# Fitting a minibinder to a Paenibacillus sigma subunit

A patch of aromatic and aliphatic side chains bordered by acidic and polar groups poses a double problem: a binder must cover the greasy centre without stranding charges at the rim. This was the site on the RNA polymerase sigma subunit from Paenibacillus, whose sequence here may represent a single domain. Both the structures and the judgments of binding drawn from them were computed, not measured.

Target: MTEQELAAAACAGDEEAFFSFLSIHKRKLYGIAYSYMHNESDALDMLQEGAYKGWLKCHTLKDPAAMLPWLIRILIRCCIEEIRRRKRRPPIVMEQAYRNSPEMVSVAKLDMENALNRLKPKYRHVIILRYYNDMTIPEIAKALGKAEGTVKTWLHQGLKQLRGKINYGGELRYDQQS

Starting minibinder, 76 residues: DEISEEEFEELLREVYEIITSTNDEEEIEAALKSLEKAAKRSSGGLSGKSMRILILLFFRFPDNGEILIKILRRIQ

Backbone model:
Amino acid sequence: MTEQELAAAACAGDEEAFFSFLSIHKRKLYGIAYSYMHNESDALDMLQEGAYKGWLKCHTLKDPAAMLPWLIRILIRCCIEEIRRRKRRPPIVMEQAYRNSPEMVSVAKLDMENALNRLKPKYRHVIILRYYNDMTIPEIAKALGKAEGTVKTWLHQGLKQLRGKINYGGELRYDQQS
Amino acid sequence: DEISEEEFEELLREVYEIITSTNDEEEIEAALKSLEKAAKRSSGGLSGKSMRILILLFFRFPDNGEILIKILRRIQ
């Protein structure tokens, strides 16, 4: 069955078609969740929640061809809601991305993640989707429900703000390394 | 002879607890095989709670996707 035939069957209540559709896209969905959550366990939790919400609602989707960007939007919303919930209750675990890696993550990568977290959400989303997940501007526009021109503007503004934060963070990184 | 939706859901919860609490591959395989056997006795579609657990298993244990597909085919 084609991907679109699987999406149509899933929207009609076919559980096997839904899992087959997820199987085609789980690497992309995982990459997106991981880009927001920064660890495997949390990313898998968001995938589970997002996929379940998508399953409950996919019968309302009129165009099965939109299923992937629609699921991506649900997944992003799950990630954002969880991040906001954690701000009200600060993280208890001291695990960091570089401590969970087989190799040490560079200080520049940690500074980049901190800089991304300080951006306005709209800028962070487009940068994550475009540069961490290799999505095209049309794909991002569909996933976020925005015009392509808006996505282009947000990428420009987000990179400008990120460049400023990286330069300041680079000076901080230099102090830490020396 | 047939298993009720409620009995299948309870078995699925028990299998979930086993799979998430052990690293013993033989124990995990036995638990997944018990699900497959129970699916052959199922008379209906999946409950929402069963579907939530199956989605969790799908993402947590990708190498067991064949067993999940067999389960779904038996329930449909």

In the starting model, the binder's third helix lay across target F19, L22, A51 and Y52, while its fourth helix reached E15, E16 and F19. Each trial mutated the binder and was compared with the current lead, initially this design.

## Trial 1: L56→R

With L56→R in helix 3, the design was expected to be a stronger binder, and it became the current lead. Both side chains packed against target Q48, so the contacts did not explain the gain. Arginine may simply have suited this polar neighbourhood better than leucine.

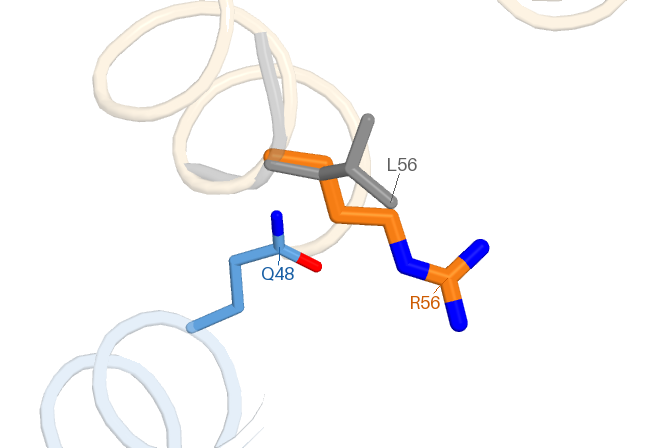
L56→R beside target Q48, with the old side chain gray, the new one orange and target residues blue. Throughout, dashed lines are the polar contacts of just the one model drawn; the text goes by what most predictions agree on, which may be fewer bonds.

## Trial 2: M51→F

M51→F gave what was expected to be a much weaker binder. The methionine, in helix 3, had nestled against target E15, F19 and W55, whereas the variant could not be placed reliably. A rigid ring probably could not follow the contours that a flexible chain had.

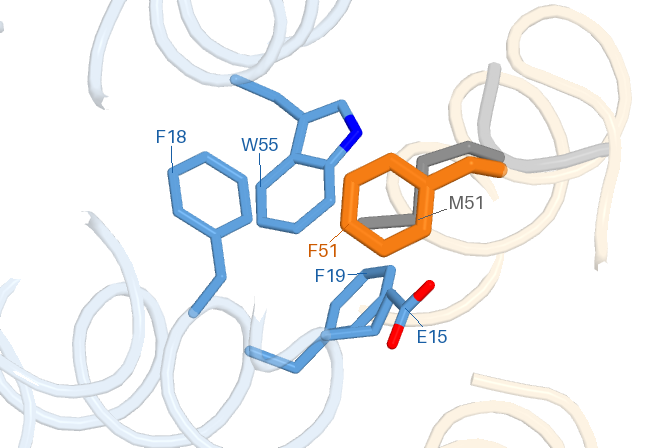
M51→F superimposed on the earlier pose, with target E15, F18, F19 and W55.

## Trial 3: M51→Y

A much weaker binder was also predicted for M51→Y. Again no dependable binding mode replaced the methionine's fit against target E15, F19 and W55. The hydroxyl offered no rescue, which suggested that the ring's bulk was the difficulty.

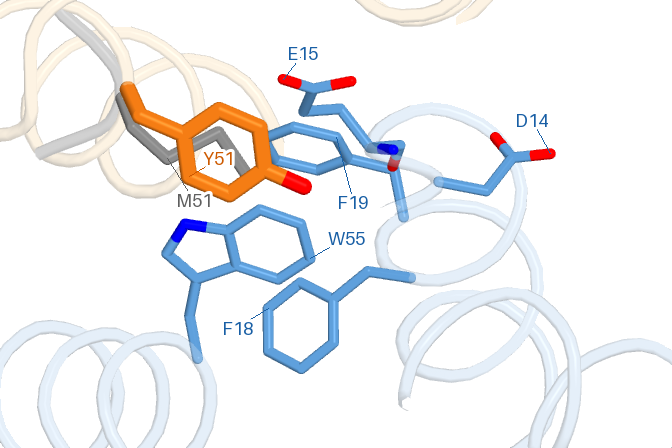
M51→Y overlaid on the earlier pose, with target D14, E15, F18, F19 and W55.

## Trial 4: F59→T

The F59→T variant was expected to be a weaker binder. From helix 3, the phenylalanine had spanned target L22, K26, L47, Q48 and A51; with threonine, the docking was uncertain. A short, partly polar side chain presumably left this largely hydrophobic hollow unfilled.

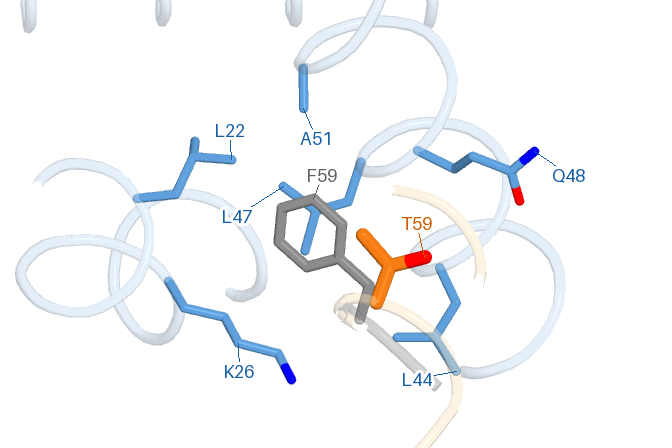
F59→T among target L22, K26, L44, L47, Q48 and A51.

## Trial 5: R52→D

R52→D was predicted to make a far weaker binder. The arginine, also in helix 3, had rested on the target's Y52, and no convincing complex emerged without it. Aspartate likely lacked the reach to cover that ring and brought negative charge near target E49.

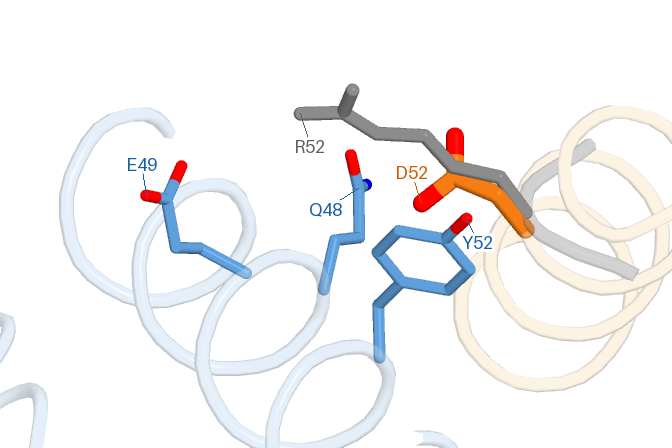
R52→D laid over the earlier pose, with target Q48, E49 and Y52.

## Trial 6: R56→S

Expected binding was essentially unchanged by R56→S, and arginine stayed. Serine kept the packing against target Q48 and added a hydrogen bond to it. Neither length nor positive charge therefore seemed necessary here.

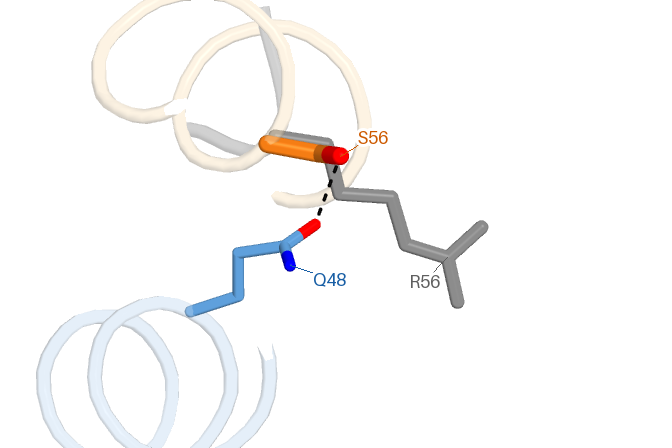
R56→S next to target Q48.

## Trial 7: R56→K

R56→K likewise left predicted binding about level, so it was not adopted. Lysine leaned on target Q48 as arginine had. Since the polar residues tried here performed alike, the earlier gain plausibly came from removing leucine from a polar edge.

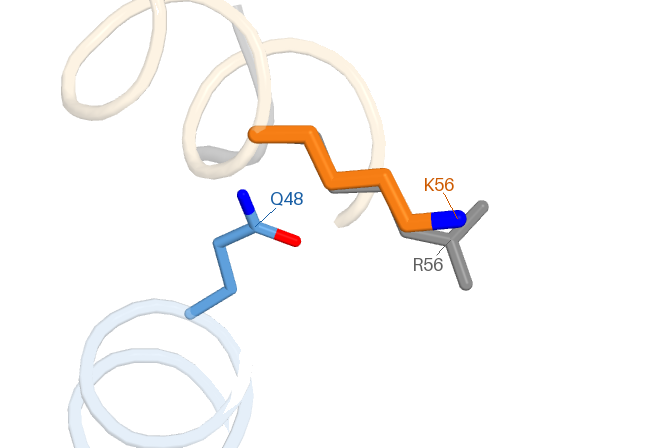
R56→K alongside target Q48.

## Trial 8: I55→L

The design carrying I55→L was expected to be a stronger binder and took over as the current lead. In the middle of helix 3, isoleucine had touched target F18, F19, Q48, A51 and Y52; leucine kept only F19, A51 and Y52.

Its neighbours adjusted, however. Binder M51 left target E15 and picked up F18 and Y52, while binder R56 formed a salt bridge with target D45. Moving the side chain's branch away from the backbone may have let the whole helix seat better.

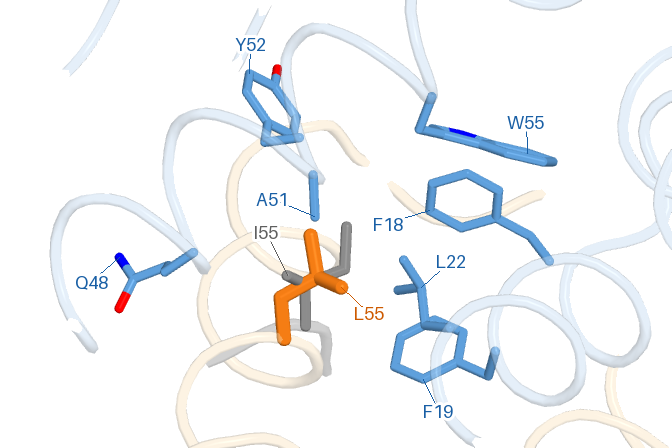
I55→L with target F18, F19, L22, Q48, A51, Y52 and W55.

## Trial 9: M51→I

For M51→I, the expectation was a weaker binder. Isoleucine retained target Y52 and W55 but exchanged F18 and F19 for E15, and binder R56 lost its salt bridge to D45 and a hydrogen bond to Q48. Taken with the aromatic variants, this suggested that the pocket needed a slender, flexible chain.

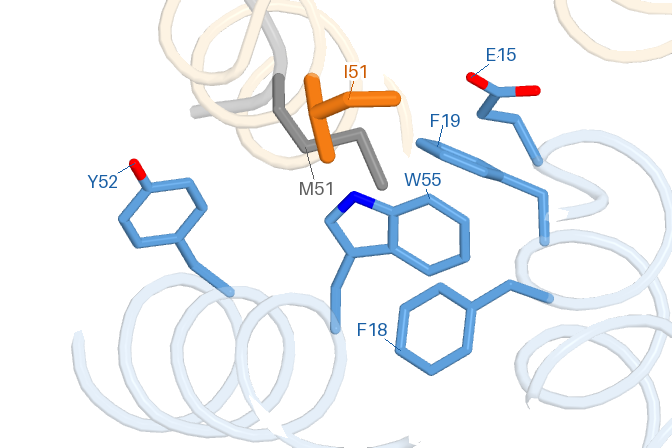
M51→I with target E15, F18, F19, Y52 and W55.

## Trial 10: R73→K

R73→K, in helix 4, made little difference to expected binding, and the current lead stood. Lysine still packed on target E16 but lacked arginine's salt bridge. Meanwhile, binder M51 shifted from target F18 to E15, binder L68 reached F19, and binder F58 gained a backbone hydrogen bond with K26. Either the bridge contributed little or these adjustments offset its loss.

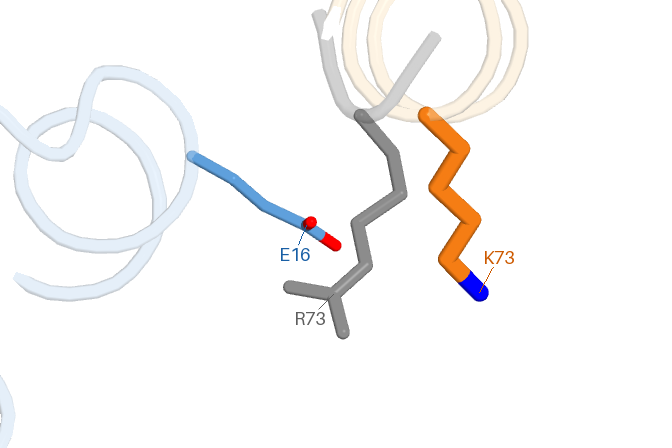
R73→K beside target E16.

## Trial 11: R52→I

A weaker binder was expected from R52→I. In the current lead, the arginine both lay on target Y52 and formed a salt bridge with E49; isoleucine preserved only the packing. Alongside the larger setback with aspartate, this implied that the position benefited from a long, positively charged side chain.

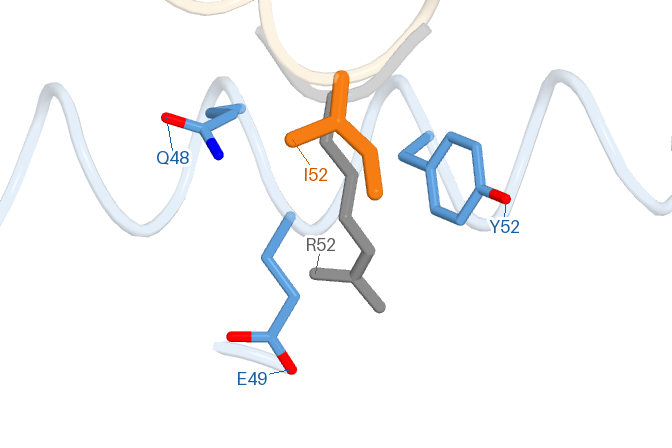
R52→I with target Q48, E49 and Y52.

## Trial 12: L46→P

L46→P, in the loop before helix 3, yielded a design expected to be a weaker binder. Leucine had packed against target E15, which proline merely grazed. New contacts, from binder M51 to E15 and a backbone hydrogen bond between binder F58 and target K26, did not compensate. Proline may have been too short, or may have constrained the loop awkwardly.

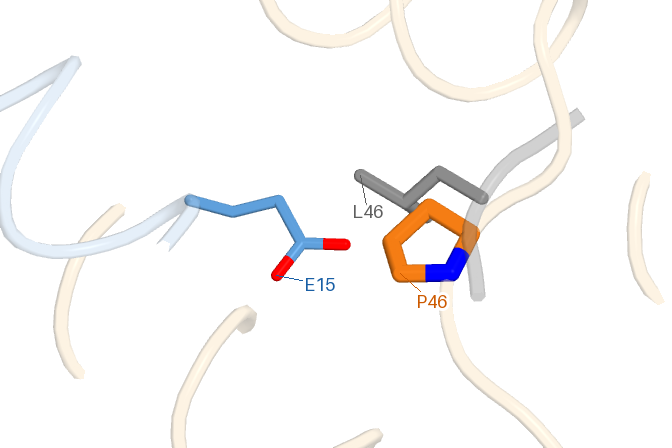
L46→P near target E15.

## Trial 13: L72→F

With L72→F in helix 4, the prediction was again for a weaker binder. The ring added target E15 to leucine's contacts with E16 and F19. Yet binder L54 lost F19, and binder M51 moved from F18 to E15. The extra bulk seemingly disturbed the surrounding hydrophobic packing.

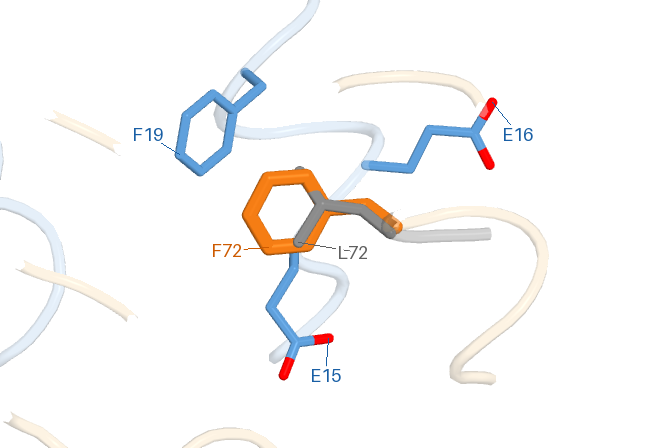
L72→F against target E15, E16 and F19.

## Trial 14: G65→E

G65→E produced a design expected to be a stronger binder, which became the current lead. The glycine, in helix 4, had made no persistent contact with the target. Glutamate hydrogen-bonded to target S23 and formed a salt bridge with K26, apparently satisfying an available polar patch. It may also have steadied the helix, as glycine is a poor helix former.

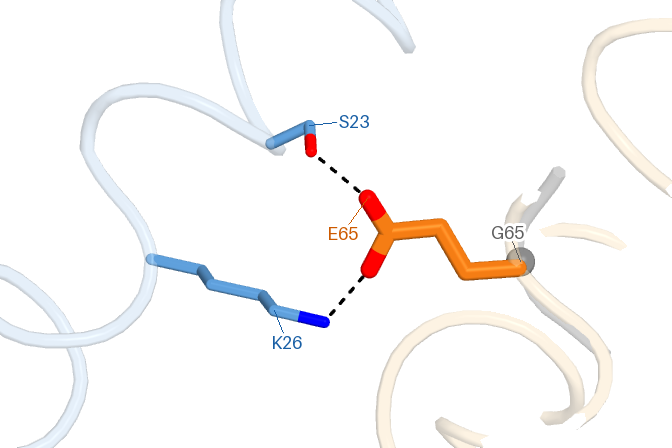
G65→E with target S23 and K26.

## Trial 15: F58→M

The F58→M design was expected to be a weaker binder. In helix 3, the phenylalanine had covered target F19, L22, S23 and K26; methionine kept all but K26. This stretch of surface seemed to suit a broad ring better than a narrow chain.

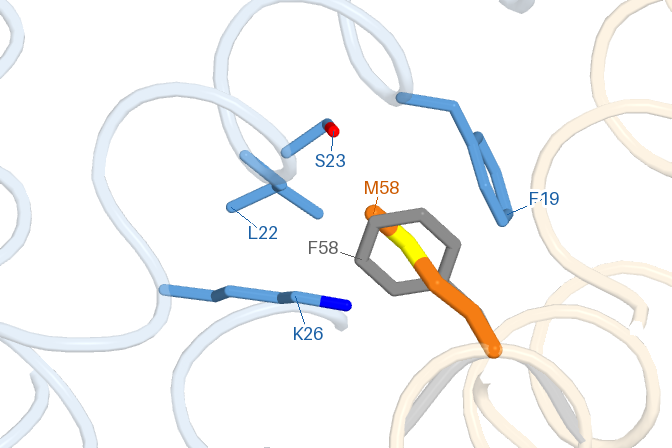
F58→M with target F19, L22, S23 and K26.

## Trial 16: P62→F

P62→F, at the beginning of helix 4, was predicted to give a much weaker binder. Proline had only brushed target K26, whereas phenylalanine packed on K26, R27 and Y30 and made a backbone hydrogen bond with K26.

Established contacts suffered, though. Binder F58 lost target K26, binder M51 traded Y52 for E15, and binder R60 lost its hydrogen bond to the S41 backbone. The ring may have levered the binder out of position, or proline may have been needed to shape the turn between helices.

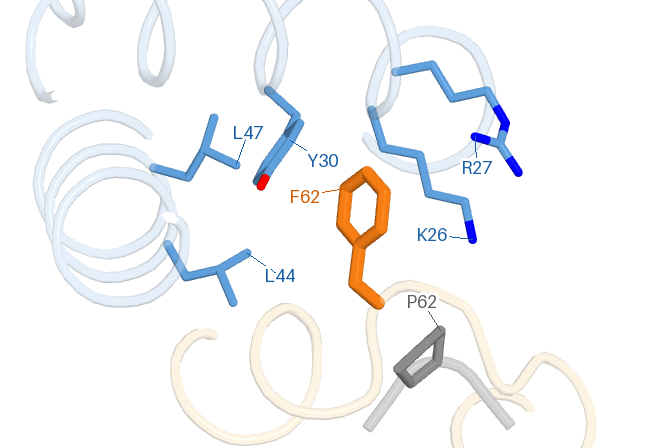
P62→F with target K26, R27, Y30, L44 and L47.

## Trial 17: F58→V

A far weaker binder was the expectation for F58→V. The phenylalanine's cover over target F19, L22, S23 and K26 gave way to a model with no trustworthy placement. Valine, smaller still than methionine, probably left too much of that surface bare.

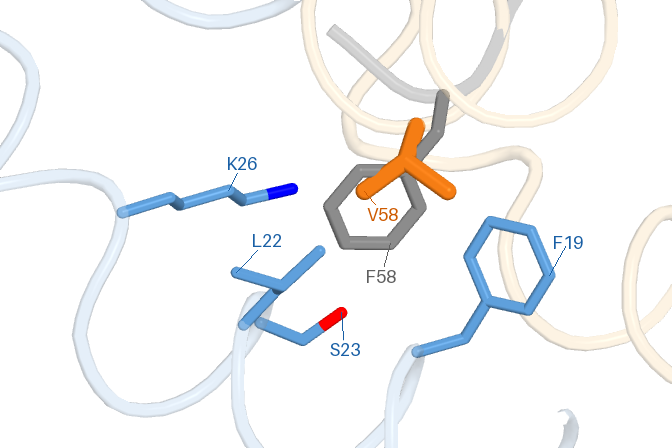
F58→V with target F19, L22, S23 and K26.

## The final design and the target's preferences

The best design carried L56→R + I55→L + G65→E. It was expected to be a much stronger binder than the starting design, and its interface was predicted with confidence.

Final sequence: DEISEEEFEELLREVYEIITSTNDEEEIEAALKSLEKAAKRSSGGLSGKSMRILLRLFFRFPDNEEILIKILRRIQ

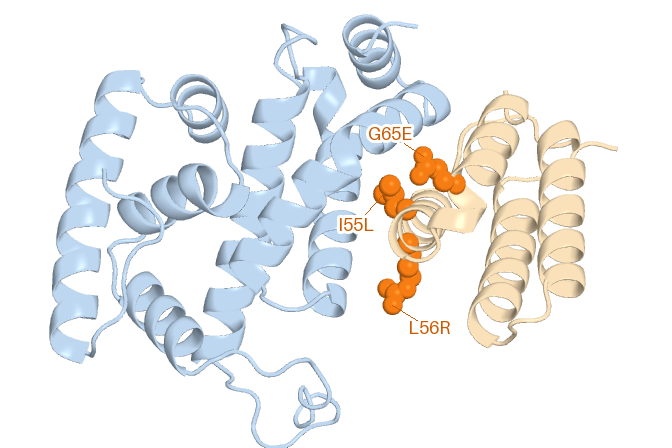
The final complex, with the target pale blue, the binder pale orange and the side chains that differ from the start as orange spheres.

The predictions favored a closely fitted hydrophobic core on binder helix 3. That meant flexible methionine at 51 among target F18, F19, Y52 and W55, leucine at 55 over F19, A51 and Y52, and phenylalanines at 58 and 59 around L22. Binder L46 and L72 supported the core at target E15 and at E16 and F19, respectively.

At the rim, they favored matched polar chemistry on the binder: arginine at 52 for target E49 and Y52, glutamate at 65 for S23 and K26, and a polar residue at 56 beside Q48. Position 73 accepted arginine or lysine. Binder R60 engaged target S41, L44, D45 and Q48, but was never varied.

The predictions argued against rings or isoleucine at 51, smaller residues at 58 or 59, an acid or a short hydrophobe at 52, proline at 46, and phenylalanine at 62 or 72. Reaching more of the target did not pay when the established packing was disturbed.